# Reading a mixed surface: greasy rings between opposite charges

How does a small protein hold a surface that is greasy in one place and charged a few residues away? Aromatic side chains want to be covered by apolar groups, while charged ones want partners of opposite sign. A binder must satisfy both at once.

The target is a transcriptional regulator of viral defense system from Xanthomonas, possibly one domain of it. The binder is a minibinder of 69 residues. Structures and binding changes here are a computer model's predictions, not observations.

Target sequence: MGTLNLNRALRELAKQGGWAVSEATLRLMLGQTANTFRVQMKRATQAGDVQRLAPGLYQNPFLPPPAWALERLAARLRPDDFFYVSLESALSEYGRISQLPTRLTLVTTGSPYVFETPLGVIEFNRGKRSFAELQPRLTFVPERKIYVASEALALEDLNLAGRNLDLVLPEEED

Starting binder sequence: MKLNKVKYSDLPEEVKKAFGFDDPDREVYVKLIADEGGFKAFKIYVPDTDQSLNVFIKSEEEVRKLLRQ

Co-folded model of the target and the binder:
């Protein structure tokens, strides 16, 4: 395959479901040196033709973000960690917190960190539970490609974090 | 960081359903990201689409498929 221009490369990646594309993949497809690529992307970003999601990661303008894009982005930001949706995000899904979450809250086996991205805020909280404890208490959600804590686990995680406990609604008696 | 290459068909059915590809020979990368007794967590990365997924894999047969590369 010969070299492609940026738009053709992005359209090809869009056909394959590439809504967020890496610098490494784009440079390979374009056959560009790092310097040529960097100049091109600086111009494209400044022109508003491409949005940078994180260092070396770009939103593909030819494929809108999927549902749950912030969760998908979390996986790209922490490729080496295991994590699951918990805390306020999970509790909101269970109807246990009436306020809409302002961020995606995750528990990770890796280091805690808060990413502020153009798609939203992603908060990684460090968890210390064993995999044997976690495995039966997590649900894999195929359409989201992520593990979600059980309601009980999400409450336990929130209690350990020591925050927003006053926002938790009582469990339904019925 | 060293990644094993495997074929898409080597992935557990649940993982294949999550990706939804129909090419069993598609090359994917796997990395063991956590190991605790009978439970292993893997990162599955598909370079063609820049998609990834972190999963628990408990089956020793499926783990052997992912690590024999």
């Amino acid at each position: 395959m010969g070299t492609l221009n940026l738009n053709r490369a992005l359209r090809e990646l869009a056909k394959q479901g590439g809504w967020a594309v890496s610098e490494a993949t784009l440079r390979l497809m374009l056959g560009q040196t790092a310097n040529t690529f960097r100049v091109q992307m600086k111009r494209a970003t400044q022109a508003g033709d491409v949005q940078r999601l994180a260092p070396g990661l770009y939103q593909n303008p030819f494929l809108p973000p999927p549902a749950w894009a912030l969760e998908r982005l979390a996986a790209r930001l922490r490729p080496d960690d295991f994590f699951y949706v918990s805390l306020e995000s999970a509790l909101s899904e269970y109807g246990r917190i009436s306020q809409l979450p302002t961020r995606l809250t995750l528990v990770t086996t890796g280091s805690p960190y808060v990413f502020e991205t153009p798609l939203g805020v992603i908060e990684f909280n460090r968890g210390k539970r064993s995999f044997a404890e976690l495995q039966p208490r997590l649900t894999f959600v195929p359409e989201r490609k992520i593990y979600v804590a059980s309601e009980a686990l999400a409450l336990e995680d929130l209690n350990l974090a020591g925050r927003n406990l006053d926002l938790v609604l009582p469990e339904e008696e019925d | 960081m060293k990644l094993n290459k495997v074929k898409y068909s080597d992935l557990p059915e649940e993982v294949k359903k999550a990706f939804g590809f129909d090419d069993p020979d598609r090359e994917v990368y796997v990395k063991l990201i956590a190991d605790e007794g009978g439970f292993k967590a893997f990162k599955i990365y598909v370079p063609d689409t820049d998609q990834s997924l972190n999963v628990f894999i408990k089956s020793e047969e499926e783990v052997r498929k992912l690590l024999r590369q």

On the target, Phe82, Phe131, Phe140, Pro142 and Tyr147 supply the greasy surface. Arg72, Arg76 and Lys145 are positively charged, and Asp80 and Asp81 negatively charged. The starting binder meets them mainly with helix 1 and strands 2, 3 and 4. Each trial changes the best design so far, and a mutation is kept only if the result ranks higher.

## The paired strands

Binder residue Ser52 sits in strand 4. What does the mutation Ser52 to Ala do, removing a small hydroxyl?

Predicted affinity decreases, so Ser52 stays. Before the mutation, its backbone hydrogen-bonds to target Arg72; afterward the model finds no placement it trusts. Since Ala also has a backbone, the contacts do not explain the loss.

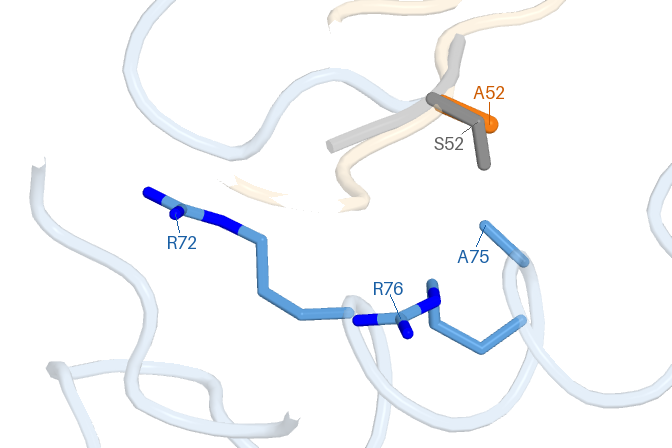
Ser52 to Ala, with the old side chain gray, the new one orange, and target Arg72, Ala75 and Arg76 blue. Dashes in these pictures mark polar contacts in a single prediction; the description keeps to bonds found in a majority of the models.

Farther along strand 4 is binder Phe56. Would His, a smaller and more polar ring, serve as well?

Phe56 to His ranks lower by the model, and Phe56 remains. Phe56 lies against target Phe82, Phe131, Gln135, Leu138 and Tyr147, and its backbone hydrogen-bonds to Tyr147. With His, no reliable pose emerges. A likely reason is that His is too polar for such greasy surroundings.

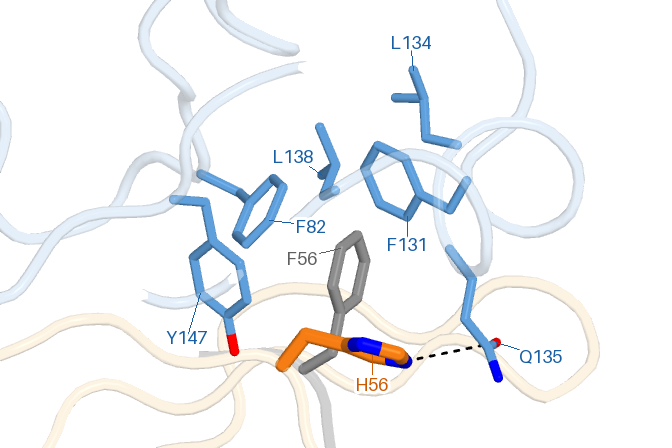
Phe56 to His, near target Phe82, Phe131, Leu134, Gln135, Leu138 and Tyr147.

Binder Phe39 is in strand 3. What if it gains a hydroxyl, as in Phe39 to Tyr?

Predicted affinity holds level, and the mutation is not carried forward. Both rings cover target Phe131, Ala132 and Gln135. Elsewhere, binder Asn54 gains a hydrogen bond to the backbone of Pro79. The ring probably matters more here than the added hydroxyl.

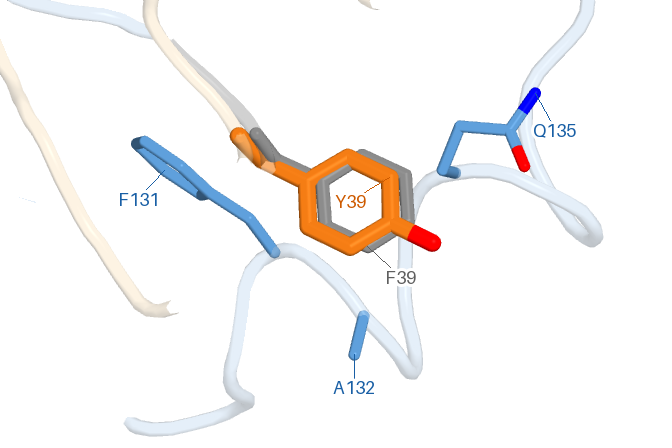
Phe39 to Tyr, near target Phe131, Ala132 and Gln135.

## The Pro79 loop and the Phe82 patch

Binder Lys43, in strand 3, faces the target loop holding Pro79 and Asp80. How does Lys43 to His compare?

The mutation is predicted to improve binding by a large margin, and His43 is carried forward. Lys and His both rest on Pro79, but a flat ring may suit proline better than a flexible charged chain. The neighbors shift too: binder Phe19 now meets Lys145, Asn54 hydrogen-bonds to the backbone of Arg78, and Val55 touches Tyr147, while Phe56 loses Phe131.

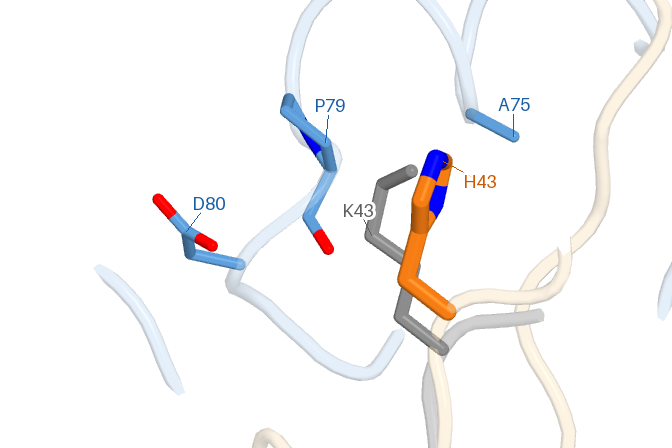
Lys43 to His, near target Ala75, Pro79 and Asp80.

With His43 in place, return to binder position 56. What follows from Phe56 to Asp, which swaps a ring for a negative charge?

Predicted affinity falls sharply, so Phe56 stays. It had been covering target Phe82, Gln135, Leu138 and Tyr147, with its backbone bonded to Tyr147. The Asp version has no dependable pose. A charge buried among apolar groups is the probable problem.

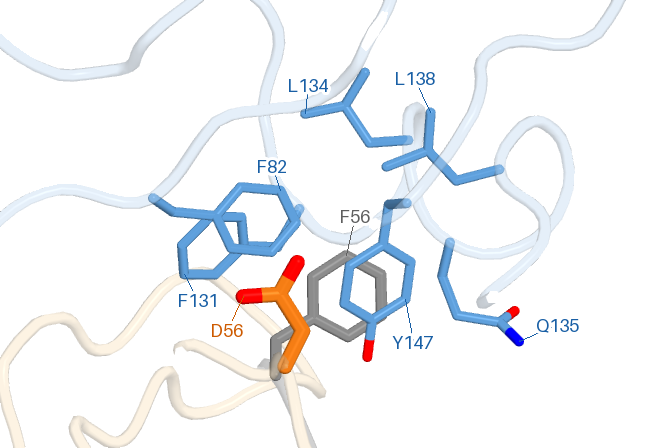
Phe56 to Asp, laid onto the earlier design's pose, near target Phe82, Phe131, Leu134, Gln135, Leu138 and Tyr147.

Suppose the replacement is apolar but much smaller than Phe. Does Phe56 to Val cost anything?

By the model, the two are about equally likely to bind, and Phe56 is retained. Val56 keeps Phe82 and the backbone hydrogen bond to Tyr147, but gives up side-chain contact with Gln135, Leu138 and Tyr147. Binder Asp50 meanwhile gains hydrogen bonds to target Ser22 and Thr25. Those gains may offset the lost coverage.

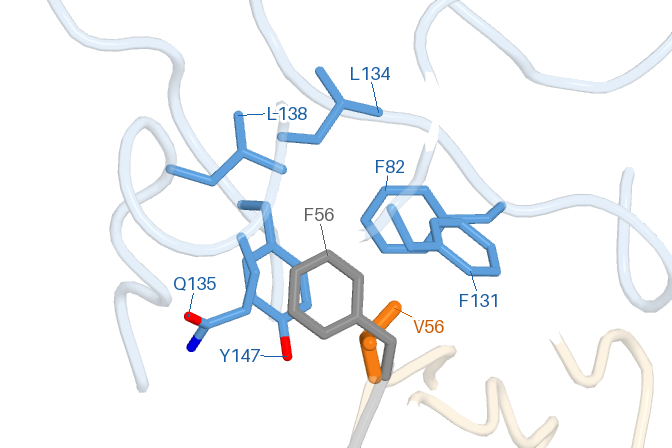
Phe56 to Val, near target Phe82, Phe131, Leu134, Gln135, Leu138 and Tyr147.

Binder Asn54, also in strand 4, lies beside the loop from Arg78 to Asp81. Can it become Asp, nearly the same shape but negatively charged?

Asn54 to Asp ranks far lower by the model, and Asn54 is kept. Its side chain hydrogen-bonds to the backbone of target Arg78 and Asp81; with Asp, the predicted arrangement is no longer reliable. The new charge probably sits poorly near Asp81, although Arg78 is close as well.

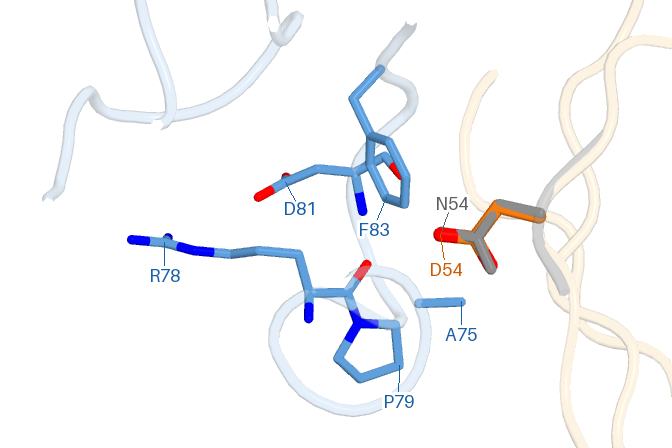
Asn54 to Asp, laid onto the earlier design's pose, near target Ala75, Arg78, Pro79, Asp81 and Phe83.

Ile is apolar like Val, with one more carbon. What does Phe56 to Ile do?

It is more likely to bind, by the model, and Ile56 joins His43 in the best design so far. Ile56 touches target Phe82 and Phe131 and keeps the backbone bond to Tyr147, while side-chain contact with Gln135, Leu138 and Tyr147 goes. Asp50 gains a hydrogen bond to Thr25. Ile may simply fill the space better than Val does.

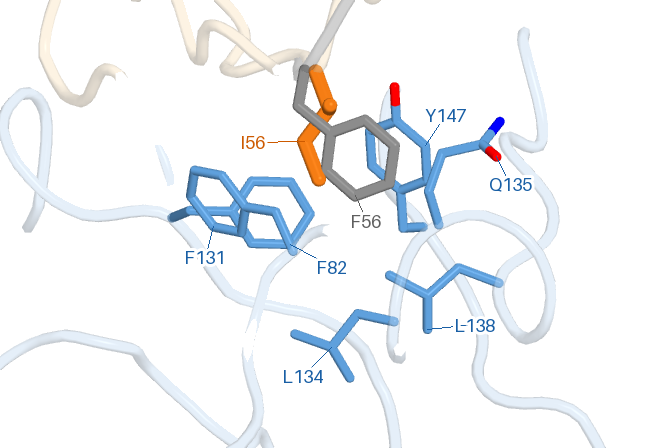
Phe56 to Ile, near target Phe82, Phe131, Leu134, Gln135, Leu138 and Tyr147.

Now try a ring again, this time with a hydroxyl. Where does Ile56 to Tyr leave the design?

The mutation is predicted to impair binding severely, and Ile56 stays. Yet Tyr56 has plenty of contacts: Phe82, Gln135 and Tyr147, a side-chain hydrogen bond to the backbone of Gln135, and the old backbone bond to Tyr147. Only Phe131 is lost. Perhaps the hydroxyl is costly to bury here, but the contact list alone would not have foretold the result.

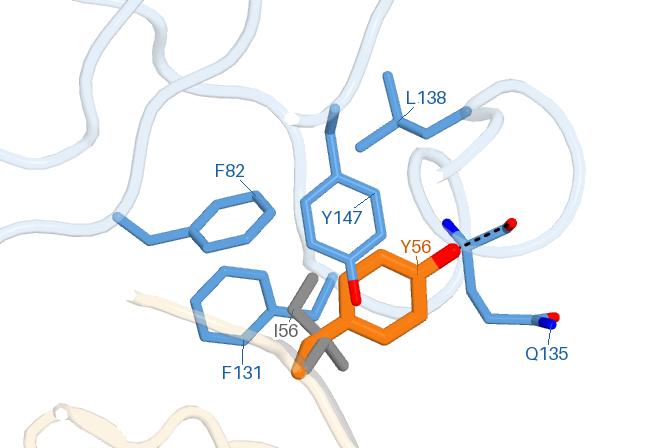
Ile56 to Tyr, near target Phe82, Phe131, Gln135, Leu138 and Tyr147.

## From the Thr25 edge back to Phe131

Binder Pro47 lies in the loop before strand 4. Does it matter if this rigid residue becomes a long, charged one, Pro47 to Lys?

Predicted affinity falls, and Pro47 remains. It only grazes target Thr25, and Lys47 finds no lasting partner. So little contact changes that the interface cannot account for the drop; a looser loop is one possibility.

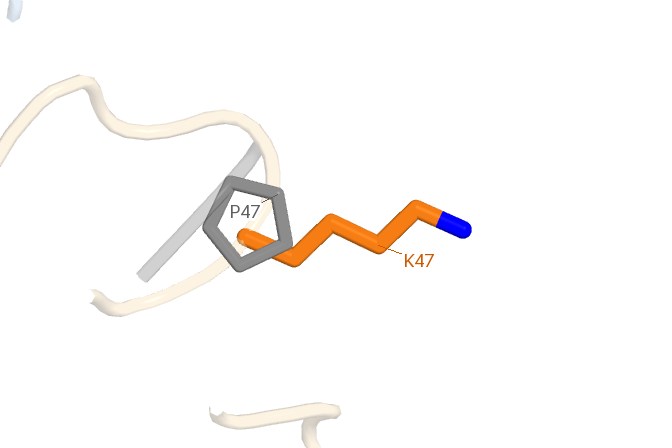
Pro47 to Lys, with no target residue close enough to be drawn.

At binder position 56, what does a long positive side chain do in Ile56 to Arg?

Predicted affinity decreases greatly, so Ile56 is retained. Arg56 gains a hydrogen bond to target Gln135 and contact with Tyr147, but leaves Phe82 and Phe131. Nearby, binder Glu36 loses its hydrogen bond to the backbone of Phe131. Placing a charge where an apolar group sat is the likely cost.

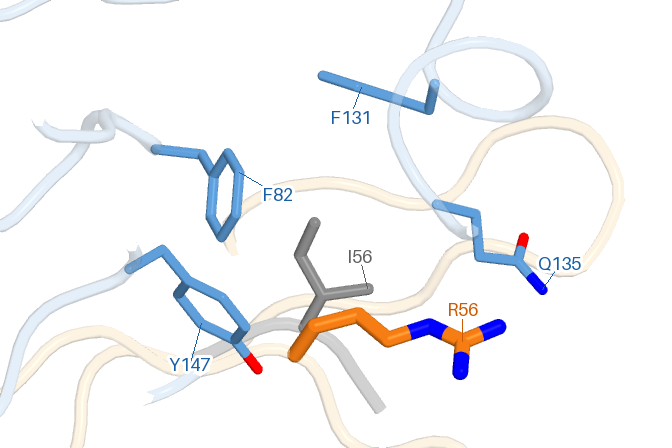
Ile56 to Arg, near target Phe82, Phe131, Gln135 and Tyr147.

With His43 and Ile56 present, is the answer for Phe39 to Tyr any different?

The two versions again rank about the same by the model, and Phe39 is kept. Either ring covers target Phe131, Ala132 and Gln135, and no other contact changes. This strip apparently tolerates a hydroxyl.

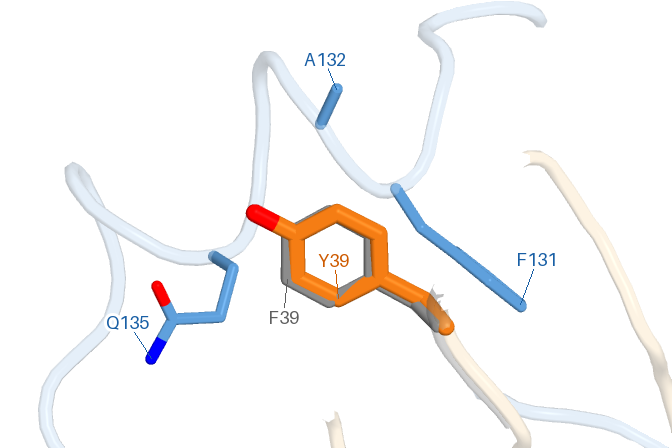
Phe39 to Tyr, near target Phe131, Ala132 and Gln135.

## Helix 1 and the neighboring strand

Binder Ala18 sits in helix 1, close to target Lys145. Might a longer side chain that can hydrogen-bond to that lysine help, as in Ala18 to Gln?

It is far less likely to bind, by the model, and Ala18 stays. Gln18 does form the extra bond to Lys145, and it keeps Ala18's contacts with Phe140 and Pro142 and its backbone bond to Lys145. But binder Glu14, Lys17 and Phe19 lose Phe140, Pro142 and Lys145 respectively. The bulkier residue probably disturbs the helix's fit.

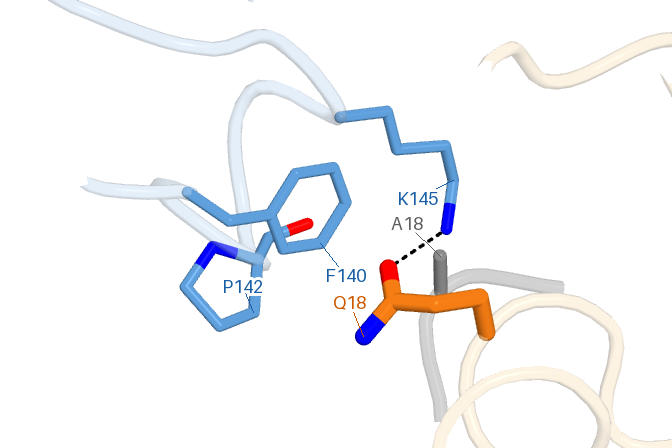
Ala18 to Gln, near target Phe140, Pro142 and Lys145.

Binder Ala41, in strand 3, faces Phe131. How does adding one hydroxyl, Ala41 to Ser, turn out?

The mutation ranks lower by the model, and Ala41 is retained. Both residues rest on Phe131, and nothing else in the contacts changes. A polar group against an aromatic ring is a plausible reason.

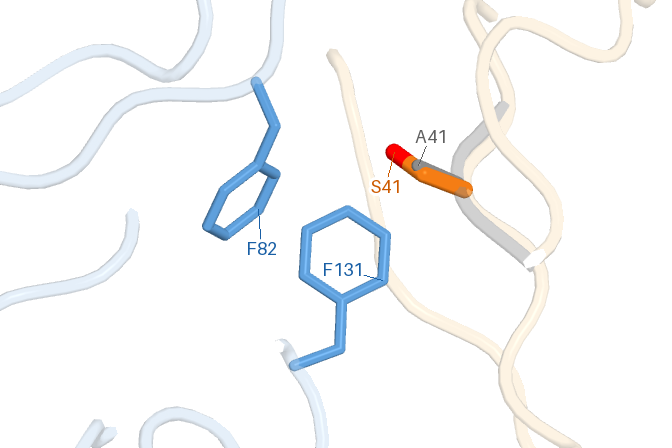
Ala41 to Ser, near target Phe82 and Phe131.

Could a large aromatic residue at binder position 18 cover more of Phe140 and Pro142? Consider Ala18 to Tyr.

Predicted affinity drops by a wide margin, and Ala18 remains. The model cannot place the Tyr version with confidence. As with Gln, size is the likely obstacle.

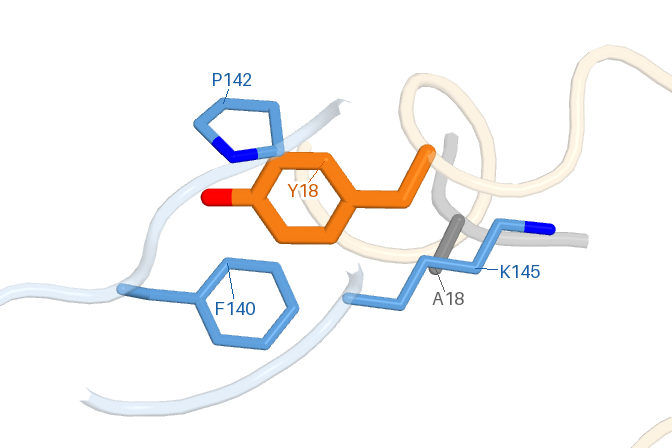
Ala18 to Tyr, near target Phe140, Pro142 and Lys145.

## Strand 4 and the loop after helix 1

Ser52 to Ala has been tried in the starting binder. What does it do now, alongside His43 and Ile56?

This time it is predicted to improve binding, and Ala52 is carried forward. Residue 52 makes only glancing contact with target Ala75, Arg76 and Lys145, and Ala adds a light touch on Arg72. Binder Asn54 gains contact with Phe83. The result depends on the surrounding design, but the trials do not show whether His43, Ile56 or both reverse it.

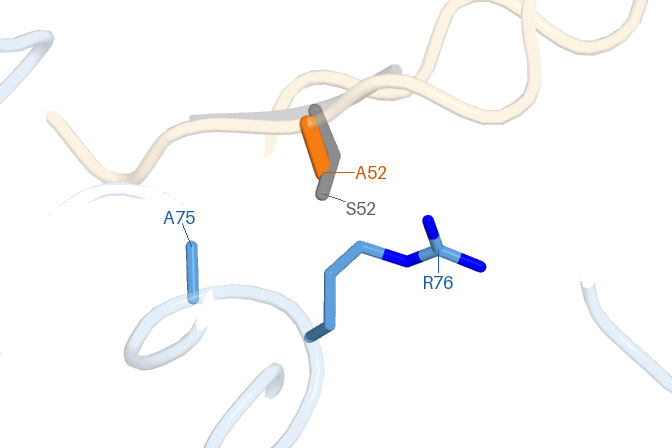
Ser52 to Ala, near target Ala75 and Arg76.

Binder Asp50, near the start of strand 4, lies by target Arg76. What if its charge is removed, as in Asp50 to Ser?

Predicted affinity declines, so Asp50 stays. Its side chain forms a salt bridge with Arg76 and hydrogen bonds to Ser22 and Thr25; Ser50 keeps only the backbone bond to Arg76. Binder Gln51 and Leu53 gain contacts with Lys145 and Phe140, evidently not enough to compensate. Losing the charge pair is the simplest explanation.

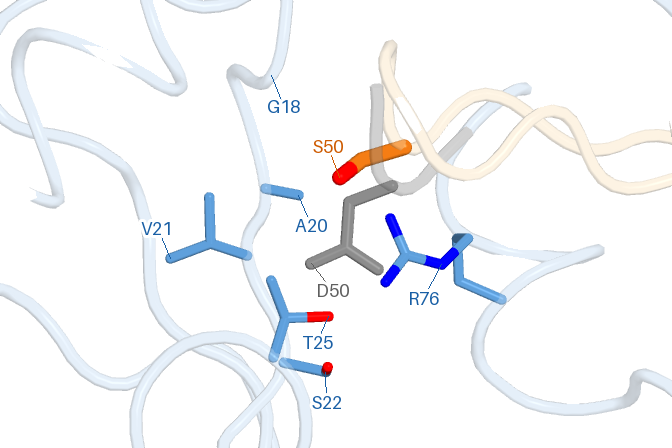
Asp50 to Ser, near target Gly18, Ala20, Val21, Ser22, Thr25 and Arg76.

Binder Phe21 is in the loop after helix 1. How does Phe21 to Lys fare?

It is less likely to bind, by the model, and Phe21 is kept. Phe21 merely brushes target Gln16, and Lys21 holds onto nothing. Asp50 also loses contact with Val21 and Thr25, and Gln51 its hydrogen bond to the backbone of Gly17. Why a change in the loop reaches those residues is unclear.

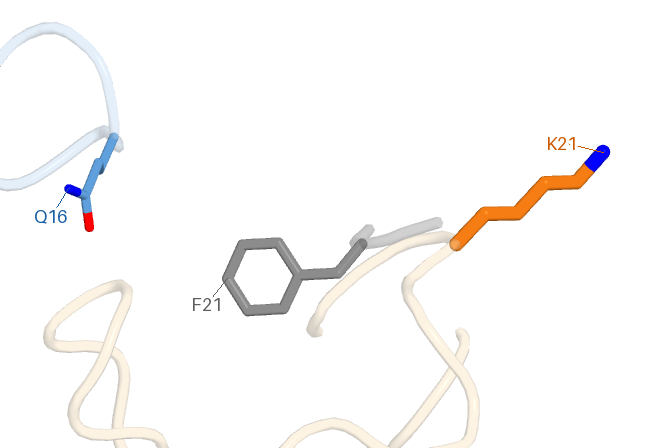
Phe21 to Lys, near target Gln16.

## The assembled interface

The overall best design carries Lys43 to His, Phe56 to Ile and Ser52 to Ala. It ranks far higher than the starting binder by the model, with a confidently predicted interface.

Best binder sequence: MKLNKVKYSDLPEEVKKAFGFDDPDREVYVKLIADEGGFKAFHIYVPDTDQALNVIIKSEEEVRKLLRQ

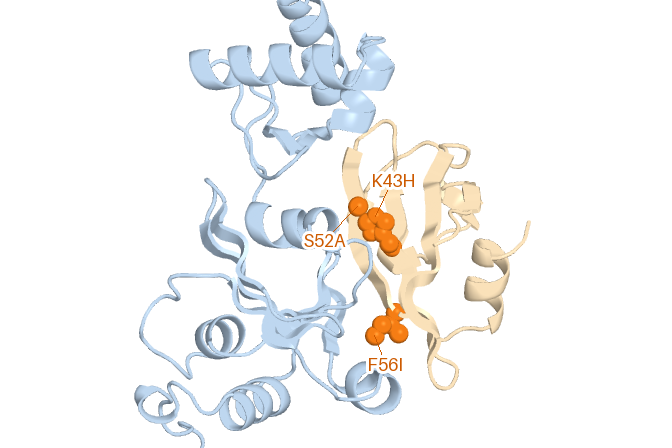
The whole final complex, target pale blue and binder pale orange, with side chains that differ from the start as orange spheres.

## What this target wants from a binder

The predictions favor an apolar side chain without polar groups at binder position 56, facing Phe82 and Phe131. Ile does best, Phe and Val are workable, and His, Asp, Tyr and Arg are to be avoided. Position 39 needs an aromatic ring over Phe131, either Phe or Tyr. Positions 18 and 41 favor Ala: larger residues fail at 18, and even a small hydroxyl hurts at 41.

Polar positions need the right partner. Asp50 suits Arg76, Ser22 and Thr25, while Asn54 suits the backbone of Arg78 and Asp81, where Asp does not. At position 43, His is favored over Lys against Pro79.

Some lessons are less certain. Ala52 helps only in the later design, and Pro47 and Phe21 are better kept than changed to Lys, for reasons the contacts leave open. Above all, a new hydrogen bond does not guarantee a gain: Gln18, Tyr56 and Arg56 each form one, and each is predicted to bind far worse.